Biochemist: The target is the Phage-Barnase-EndoU-ColicinE5/D-RelE like nuclease 2 domain-containing protein from a Candidatus Aenigmatarchaeota archaeon.

Target sequence: MHLFKDKFGRNIRLTEERLQHIITDHPELLKPTGKIEETLMFPSIVIKSEDDPYVWLYYRPYKVFTRQKSFLLVIVKISNGEGFAITAFFVKNLQKGEVVWKA

Starting antibody Fv, each chain numbered sequentially: VH: QVQLLQSGAELVRPGASVTLSCKASGYFSSFDVIHWVKQTPVRGLDWIGAFELISSYAASNQKVKGRAILTADKSSSTAYMELRSLTSEDSAVYYCTRTNFVYDDRVWGTGTTVTVSS VL: DVLMTQTPLSLPVSLGGQASISCRSSQSLTLSDGTTFLEWYLQKPGQSPKLLIYKGSNRFSGVPDRFSGSGSGTDFTLKISRVETEDLGVYYCFQSISPDKTFGGGTKLEIK

Predicted structure:
Amino acid sequence: MHLFKDKFGRNIRLTEERLQHIITDHPELLKPTGKIEETLMFPSIVIKSEDDPYVWLYYRPYKVFTRQKSFLLVIVKISNGEGFAITAFFVKNLQKGEVVWKA
Amino acid sequence: QVQLLQSGAELVRPGASVTLSCKASGYFSSFDVIHWVKQTPVRGLDWIGAFELISSYAASNQKVKGRAILTADKSSSTAYMELRSLTSEDSAVYYCTRTNFVYDDRVWGTGTTVTVSS
Amino acid sequence: DVLMTQTPLSLPVSLGGQASISCRSSQSLTLSDGTTFLEWYLQKPGQSPKLLIYKGSNRFSGVPDRFSGSGSGTDFTLKISRVETEDLGVYYCFQSISPDKTFGGGTKLEIK
């Protein structure tokens, strides 16, 4: 079990199962635990998903070898003032939704 | 219950390409992942690959890498698999199936029969 | 690739009887905290596959409690108590711990 703080002071859980899923399905994300922690605490932008307002999208720019993907996205389900990290991967573009914080 | 409706049977020649479609009766969410599964009487089920809507990440197994192009369009709620350079070993029923990052949704398509014959 | 070996290939059973299907993997599907990347599917005649069990032992929504999954590491078992006609078909195990996800070869459950 990994426990992180996000930008808003909430506890965000990342289970070993979720971490293994990220490693398996997103192998381009090397050493994911550190980048997930950094993105949750120091995002450049945080968006409430258009599909579910309890799903929060944390974006942080990273230098990556692929020229079309420049942000780490960490997806978190928020419940009762706490969060559960669902997955993380590199993306090119931000999803649509309500911007709740911007650096 | 959302259903995945797949395109009709295909009869194609070796060396050709085919594009299979998989349309949701409802809507795809950004958190959906569309998987493709091949079925033959001899080998049973074989996972082919997947397309993640939110990341546009596509993965395919090594047996079809380079021949399979997986895409999806959220606005039309349709996923596609193009399979190139067909051989008789590609004759199979192909299923699409949907999973979701946020919810425990599991939906299977109706299947498409592809027959590759000379 | 993670190789998945199912036994038996064919399993005749009496109605109301018990069935046991084995699945073995070439590498562990179980994390150090006990989480298992193993699913069981049923494909009934003329139908698409349906999920029965996920994470090794969790029944999917709507699956009767006469289905139970067990095992860890490389050895897994699906048990079916009080077999009914709607349980007939082909059962597949499936691993998702590796990037090239794989099914077992299938076990056909049929009436004696």
């Amino acid at each position: 079990m990994h426990l992180f703080k996000d930008k808003f002071g909430r506890n965000i859980r990342l289970t070993e199962e979720r971490l293994q899923h990220i490693i398996t399905d997103h192998p381009e994300l090397l050493k994911p635990t550190g980048k997930i922690e950094e993105t949750l605490m120091f995002p450049s932008i945080v968006i409430k998903s258009e599909d579910d307002p309890y799903v929060w999208l944390y974006y942080r720019p990273y230098k990556v070898f692929t020229r079309q993907k420049s942000f780490l996205l960490v997806i978190v389900k928020i419940s009762n003032g706490e969060g559960f990290a669902i997955t993380a991967f590199f993306v090119k573009n931000l999803q649509k939704g309500e911007v709740v914080w911007k650096a | 219950q959302v259903q995945l409706l797949q395109s009709g049977a295909e009869l194609v020649r070796p060396g050709a390409s085919v594009t299979l479609s998989c349309k949701a009766s409802g809507y795809f969410s950004s958190f959906d992942v569309i998987h493709w599964v091949k079925q033959t009487p001899v080998r049973g089920l074989d996972w082919i690959g997947a397309f993640e809507l939110i990341s546009s990440y596509a993965a395919s197994n090594q047996k079809v890498k380079g021949r399979a192009i997986l895409t999806a369009d959220k606005s039309s709620s349709t996923a596609y698999m193009e399979l190139r350079s067909l051989t008789s070993e590609d004759s199979a029923v192909y299923y699409c199936t949907r999973t979701n990052f946020v919810y425990d949704d599991r939906v299977w398509g109706t299947g498409t029969t592809v027959t590759v014959s000379s | 690739d993670v190789l998945m070996t199912q036994t038996p290939l064919s399993l005749p059973v009496s109605l109301g009887g018990q069935a046991s299907i084995s699945c073995r993997s070439s590498q562990s599907l179980t994390l150090s905290d006990g989480t298992t990347f193993l699913e069981w599917y049923l494909q009934k005649p003329g139908q698409s596959p349906k999920l029965l069990i996920y994470k090794g032992s969790n029944r999917f929504s709507g699956v009767p409690d006469r289905f139970s999954g067990s095992g860890s590491g490389t050895d897994f078992t699906l048990k079916i108590s009080r077999v009914e006609t709607e349980d007939l078909g082909v059962y597949y195990c499936f691993q998702s711990i590796s990037p090239d996800k794989t099914f077992g070869g299938g076990t056909k459950l049929e009436i004696k």

Structural biologist: All structures and binding outcomes here come from computed predictions, not measurements.

Biochemist: How does the first mutant, heavy F31→R/S55→G, fare?

Structural biologist: It underperforms badly in silico. In CDR-H1, F31 lies against target S49, D51, V55 and I75; arginine gives up that partly hydrophobic patch and approaches the like-charged target K77. In CDR-H2, glycine loosens serine's contact with target F89. Either edit could be responsible.

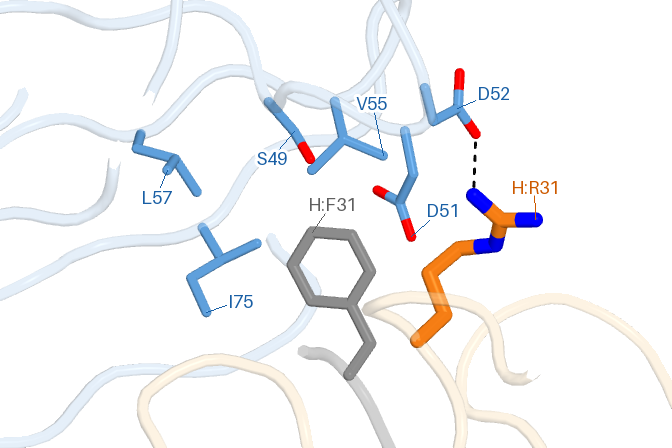
Heavy F31→R near target S49, D51, V55 and I75, with the old side chain gray, the new one orange and target residues blue. These views use one predicted model apiece and draw its polar contacts as dashes; the discussion ignores those that don't recur across predictions.

Biochemist: What about light F37→L, in CDR-L1?

Structural biologist: It is expected to be a stronger binder and becomes the best design so far. Leucine only grazes target E17 and Q20, where phenylalanine rested, while heavy I54 gains target I75 and heavy Y57 gains target D25 and H26. Removing bulk may let the antibody settle differently.

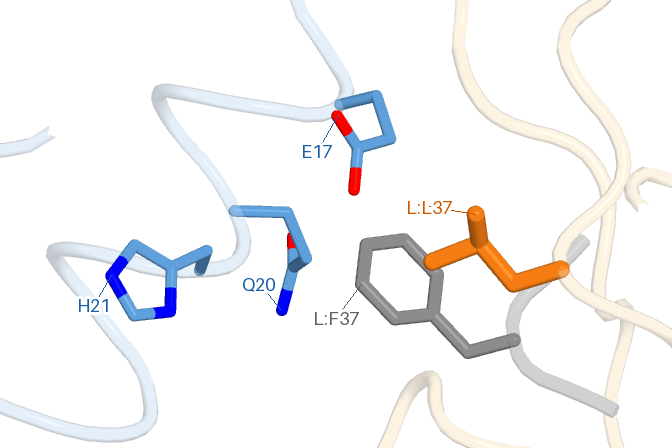
Light F37→L beside target E17, Q20 and H21.

Biochemist: And adding heavy F101→L/light K101→R, in the CDR3 loops?

Structural biologist: That mutant outperforms in silico, so both edits carry forward. Leucine sits more loosely than phenylalanine against target H21, I86 and T87, and arginine preserves lysine's salt bridge to target D25. The contacts don't explain the gain, and neither edit can take the credit alone.

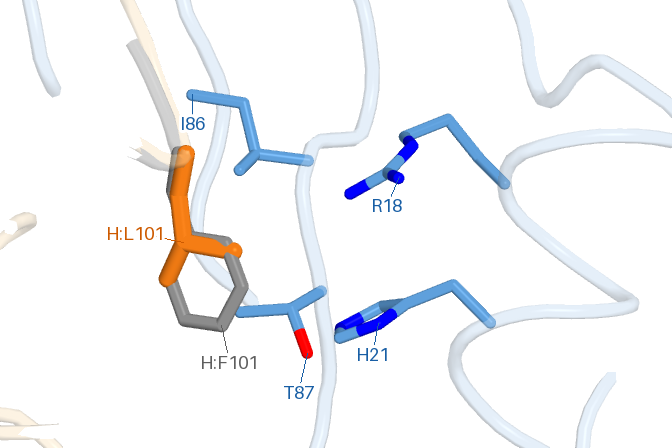
Heavy F101→L near target R18, H21, I86 and T87.

Biochemist: What does light I97→T do in CDR-L3?

Structural biologist: Predicted binding is about the same, so isoleucine stays. Both residues hydrogen-bond to target Q20 through their backbone, which a side-chain swap can leave intact.

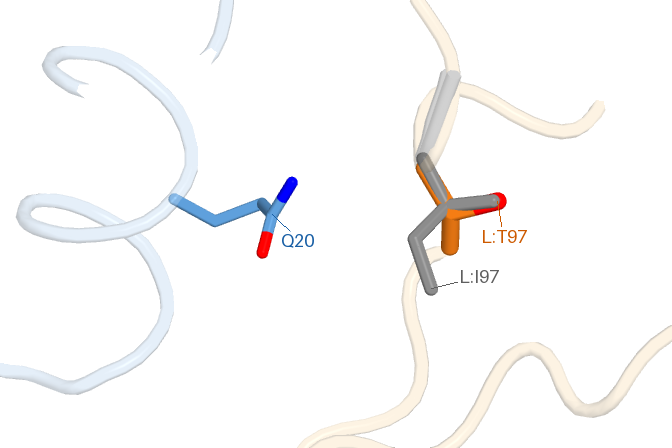
Light I97→T beside target Q20.

Biochemist: How about heavy S55→T?

Structural biologist: We expect a much weaker binder. Threonine retains the contact with target F89 and also meets target H26. Its extra methyl may crowd the space by those rings.

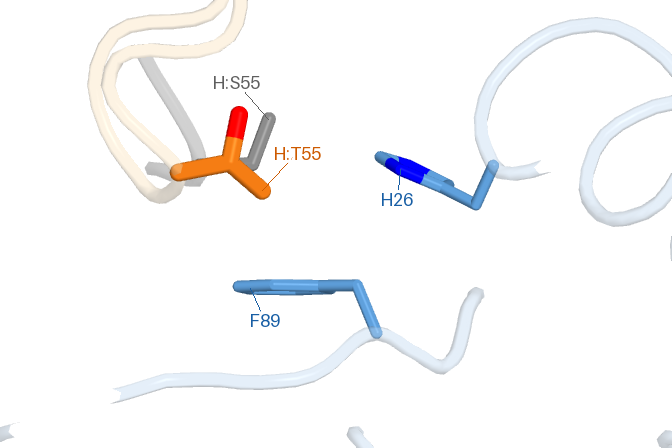
Heavy S55→T with target H26 and F89.

Biochemist: And heavy S30→K/S55→P?

Structural biologist: In silico, it underperforms by a wide margin. In CDR-H1, lysine keeps the backbone hydrogen bond to target D51 but loses the one from serine's hydroxyl, and heavy K74 in the framework loses its salt bridge to D51. Proline still meets target F89, though it may distort CDR-H2. Their effects can't be separated.

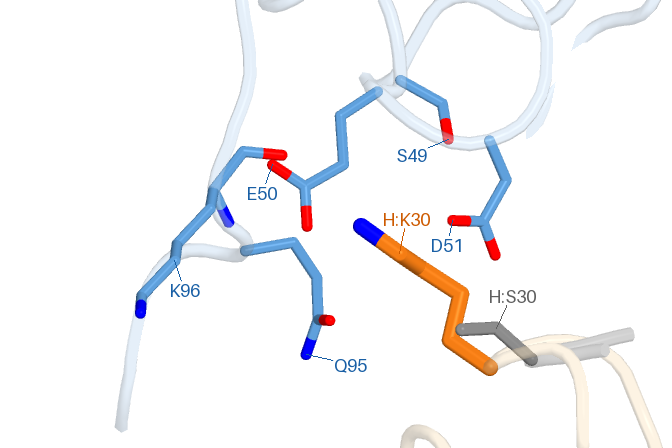
Heavy S30→K near target D51 and Q95.

Biochemist: What happens next door, with heavy S29→G?

Structural biologist: It performs on a par with the best design so far and isn't kept. Serine and glycine both just brush target D51, so there seems little to lose.

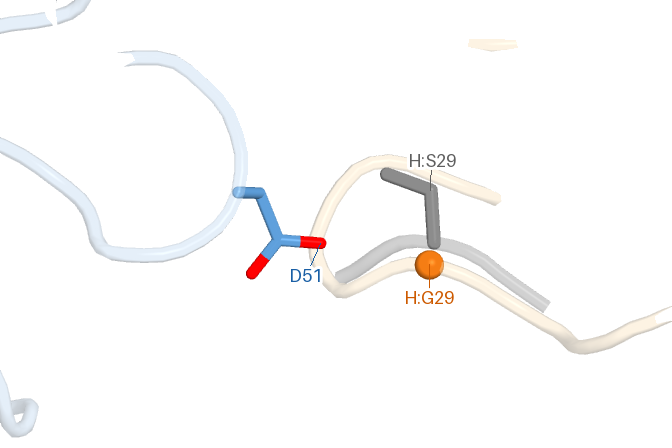
Heavy S29→G near target D51.

Biochemist: What does heavy S55→V give?

Structural biologist: A far weaker binder is expected. Valine still touches target F89, but heavy Y57 loses target D25. Like threonine, valine branches close to the backbone, which this site may not accommodate.

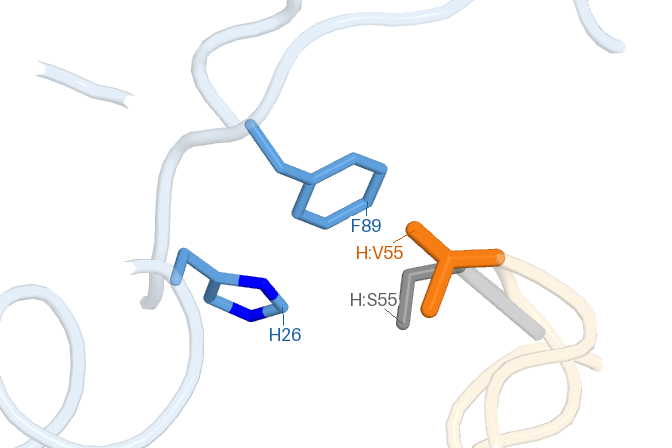
Heavy S55→V with target H26 and F89.

Biochemist: And light L31→E, in CDR-L1?

Structural biologist: This mutant underperforms heavily in silico. Leucine lies across target E16, E17 and Q20, whereas glutamate retains only E17. The salt bridge from light R101 to target D25 goes too, as does the hydrogen bond from heavy E52 to target H26. An acid is probably repelled by this acidic helix.

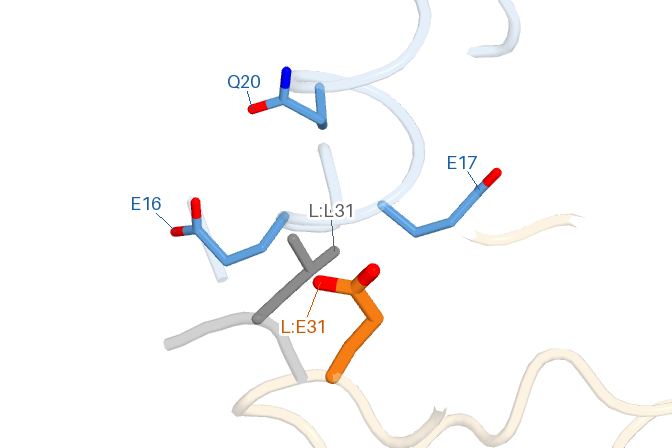
Light L31→E against target E16, E17 and Q20.

Biochemist: What about heavy Y57→D, in CDR-H2?

Structural biologist: Expected binding is essentially unchanged, and tyrosine remains. Aspartate trades the ring's contacts with target D25 and H26 for a hydrogen bond to H26 and a salt bridge to target K69. It also nears the negative target E28, so gains and costs may cancel.

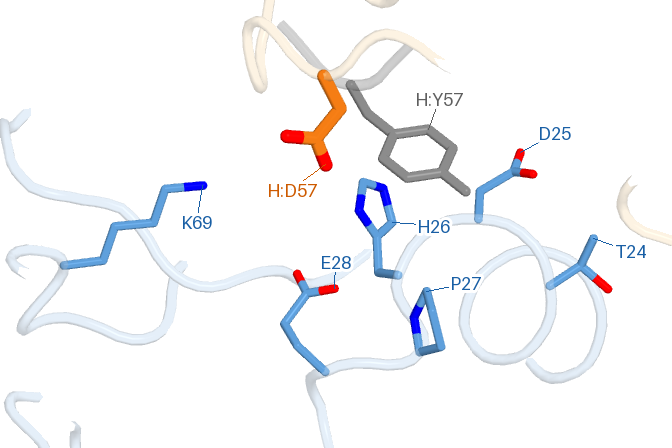
Heavy Y57→D among target D25, H26, E28 and K69.

Biochemist: How does light P99→S compare?

Structural biologist: It comes out level in silico, so we keep proline. Its ring rests on target T24 from CDR-L3, and serine hardly reaches that residue, suggesting the contact contributes little.

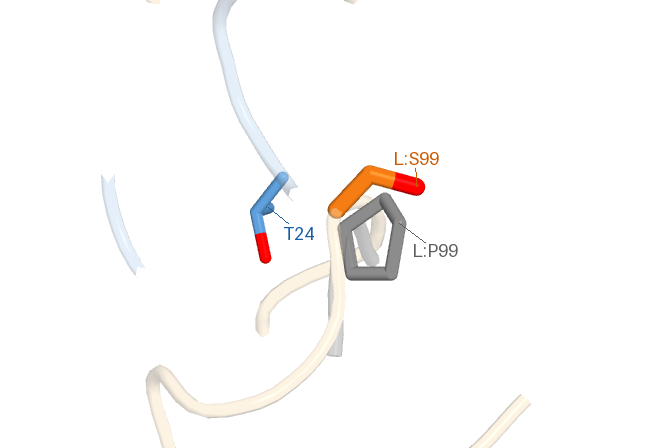
Light P99→S beside target T24.

Biochemist: And light I97→H?

Structural biologist: The prediction hardly moves, and the edit is dropped. Histidine preserves the backbone hydrogen bond to target Q20, as threonine does, so the main chain appears to be what matters.

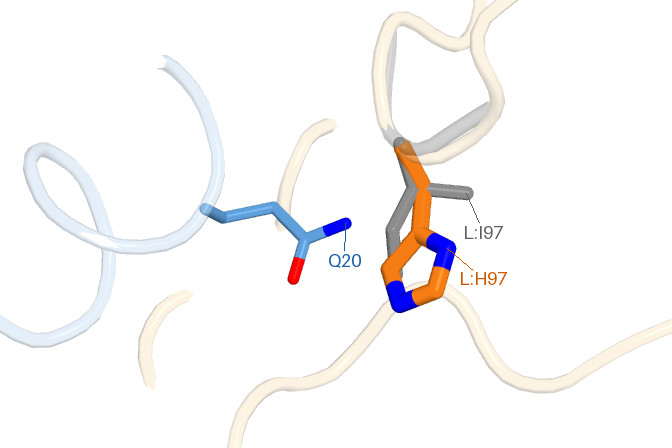
Light I97→H beside target Q20.

Biochemist: What comes of heavy S29→F?

Structural biologist: It is expected to bind about as well, leaving serine in place. Even this large ring only skims target D51, which suggests a position at the rim of the interface.

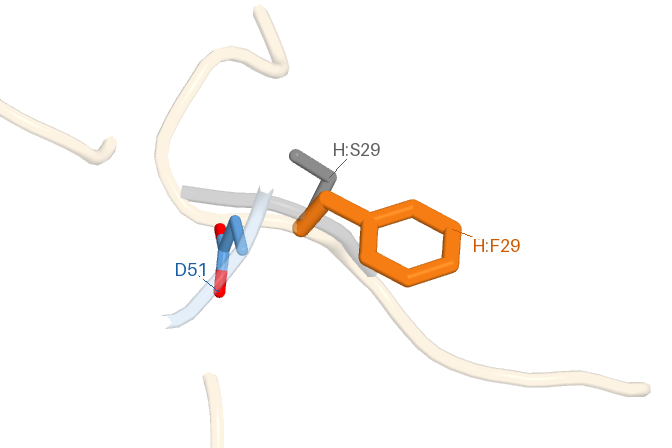
Heavy S29→F near target D51.

Biochemist: And heavy S30→Y?

Structural biologist: That underperforms in silico. The backbone bond to target D51 survives, but the ring merely leans on the aspartate, where serine's side chain hydrogen-bonds to it. Tyrosine's hydroxyl is presumably too far out to substitute.

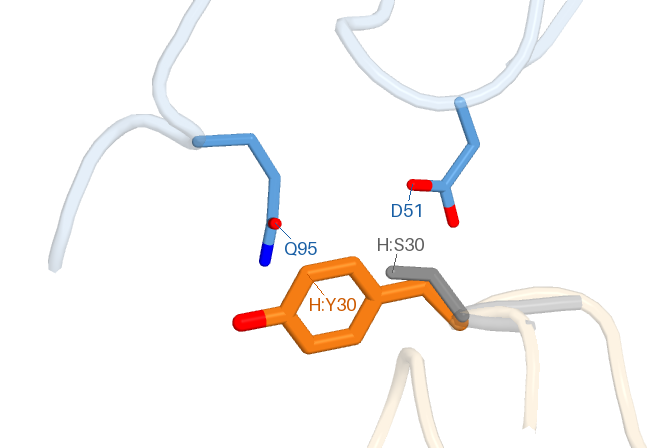
Heavy S30→Y near target D51 and Q95.

Biochemist: How does heavy I54→R do, in CDR-H2?

Structural biologist: We expect a weaker binder. Isoleucine nestles against target I75, F89 and Q95. Arginine leaves I75, reaches target L73 and V91, and hydrogen-bonds to Q95 and the target's N93 backbone. Meanwhile heavy S30 and F31 lose their hold on target D51, which may outweigh the new bonds.

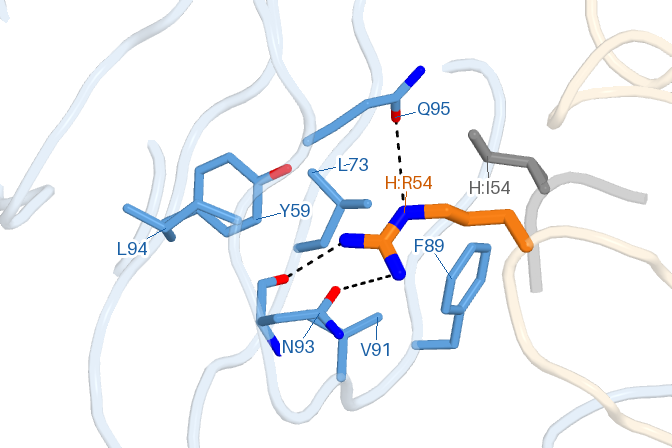
Heavy I54→R among target L73, F89, V91, N93 and Q95.

Biochemist: What about heavy S55→E?

Structural biologist: It underperforms severely in silico. Glutamate extends beyond serine's contact with target F89 to V91, placing a charge against hydrophobic residues, and heavy E52 loses its hydrogen bond to target H26. Together with threonine and valine, this suggests little room for anything larger than serine.

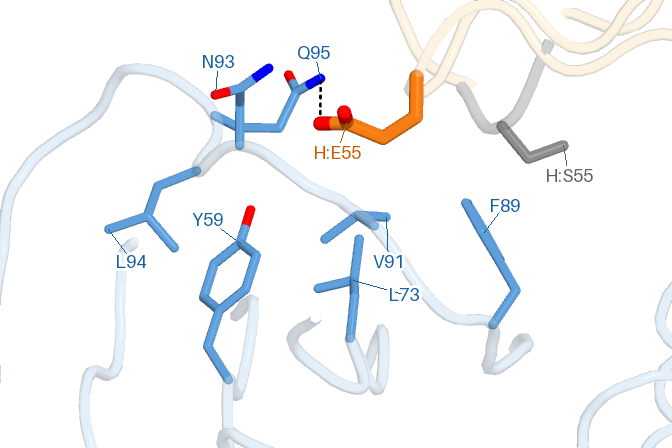
Heavy S55→E near target F89 and V91.

Biochemist: And heavy Y57→V/L101→M?

Structural biologist: Predicted binding holds roughly steady, and neither edit is retained. Valine keeps tyrosine's contact with target H26 but loses D25, while methionine fits more closely than leucine against target I86 and T87. The edits could be individually neutral or offset each other.

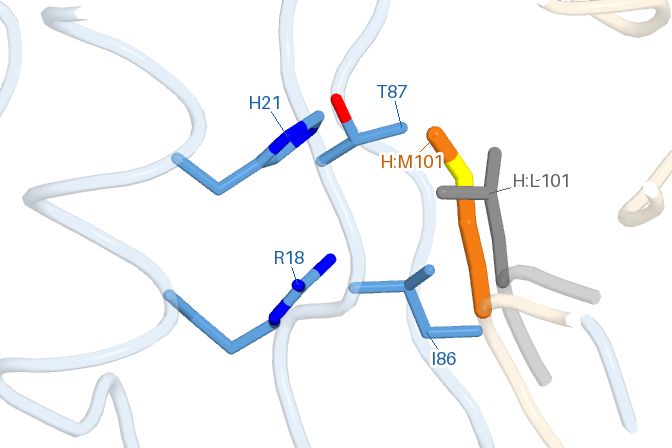
Heavy L101→M near target R18, H21, I86 and T87.

Biochemist: What does heavy Y57→K do?

Structural biologist: It outperforms the best design so far in silico and is kept. Lysine gives up target D25, stays against H26 and forms a salt bridge with E28. That charge pairing, which tyrosine, aspartate and valine cannot offer, plausibly explains the gain.

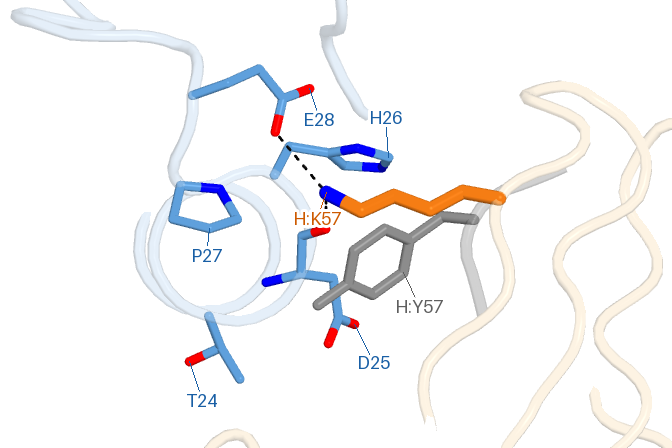
Heavy Y57→K beside target D25, H26 and E28.

Biochemist: Which design is best overall?

Structural biologist: That one, carrying heavy Y57→K/F101→L and light F37→L/K101→R. It is expected to be a much stronger binder than the starting antibody, and its interface is predicted with confidence.

Final sequence: VH: QVQLLQSGAELVRPGASVTLSCKASGYFSSFDVIHWVKQTPVRGLDWIGAFELISSKAASNQKVKGRAILTADKSSSTAYMELRSLTSEDSAVYYCTRTNLVYDDRVWGTGTTVTVSS VL: DVLMTQTPLSLPVSLGGQASISCRSSQSLTLSDGTTLLEWYLQKPGQSPKLLIYKGSNRFSGVPDRFSGSGSGTDFTLKISRVETEDLGVYYCFQSISPDRTFGGGTKLEIK

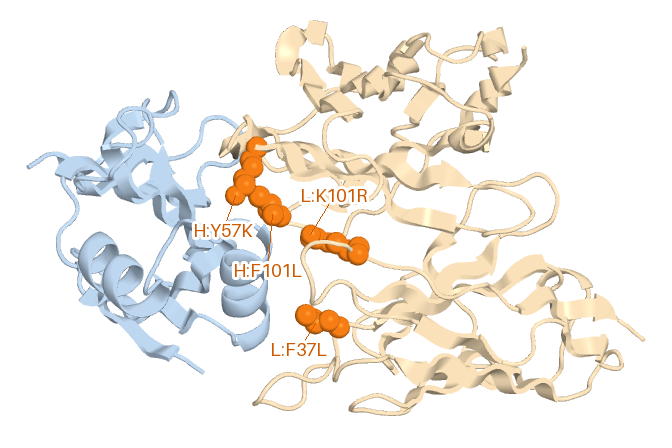
The final complex, with the target pale blue, the binder pale orange and side chains that differ from the start as orange spheres.

Biochemist: So what does this target want from a binder?

Structural biologist: The predictions favor hydrophobic side chains at heavy F31 and I54, covering target V55, I75 and F89, with small serines beside them: heavy S30 to hydrogen-bond target D51, and heavy S55 against F89. Positive residues suit the target's acids, with heavy K57 at E28, heavy K74 at D51 and light R101 at D25, although only the K57 edit is shown to help by itself. Heavy E52 and Y103 add hydrogen bonds to target H26 and D52, but their importance is untested.

Along the target helix bearing E16, E17 and Q20, the predictions favor leucine at light 31 and 37. Heavy 29 and light 97 and 99 tolerate the substitutions tried. The things to avoid are an acid at light 31, bulk at heavy 30, arginine at heavy 54 and, most consistently, replacing the serine at heavy 55.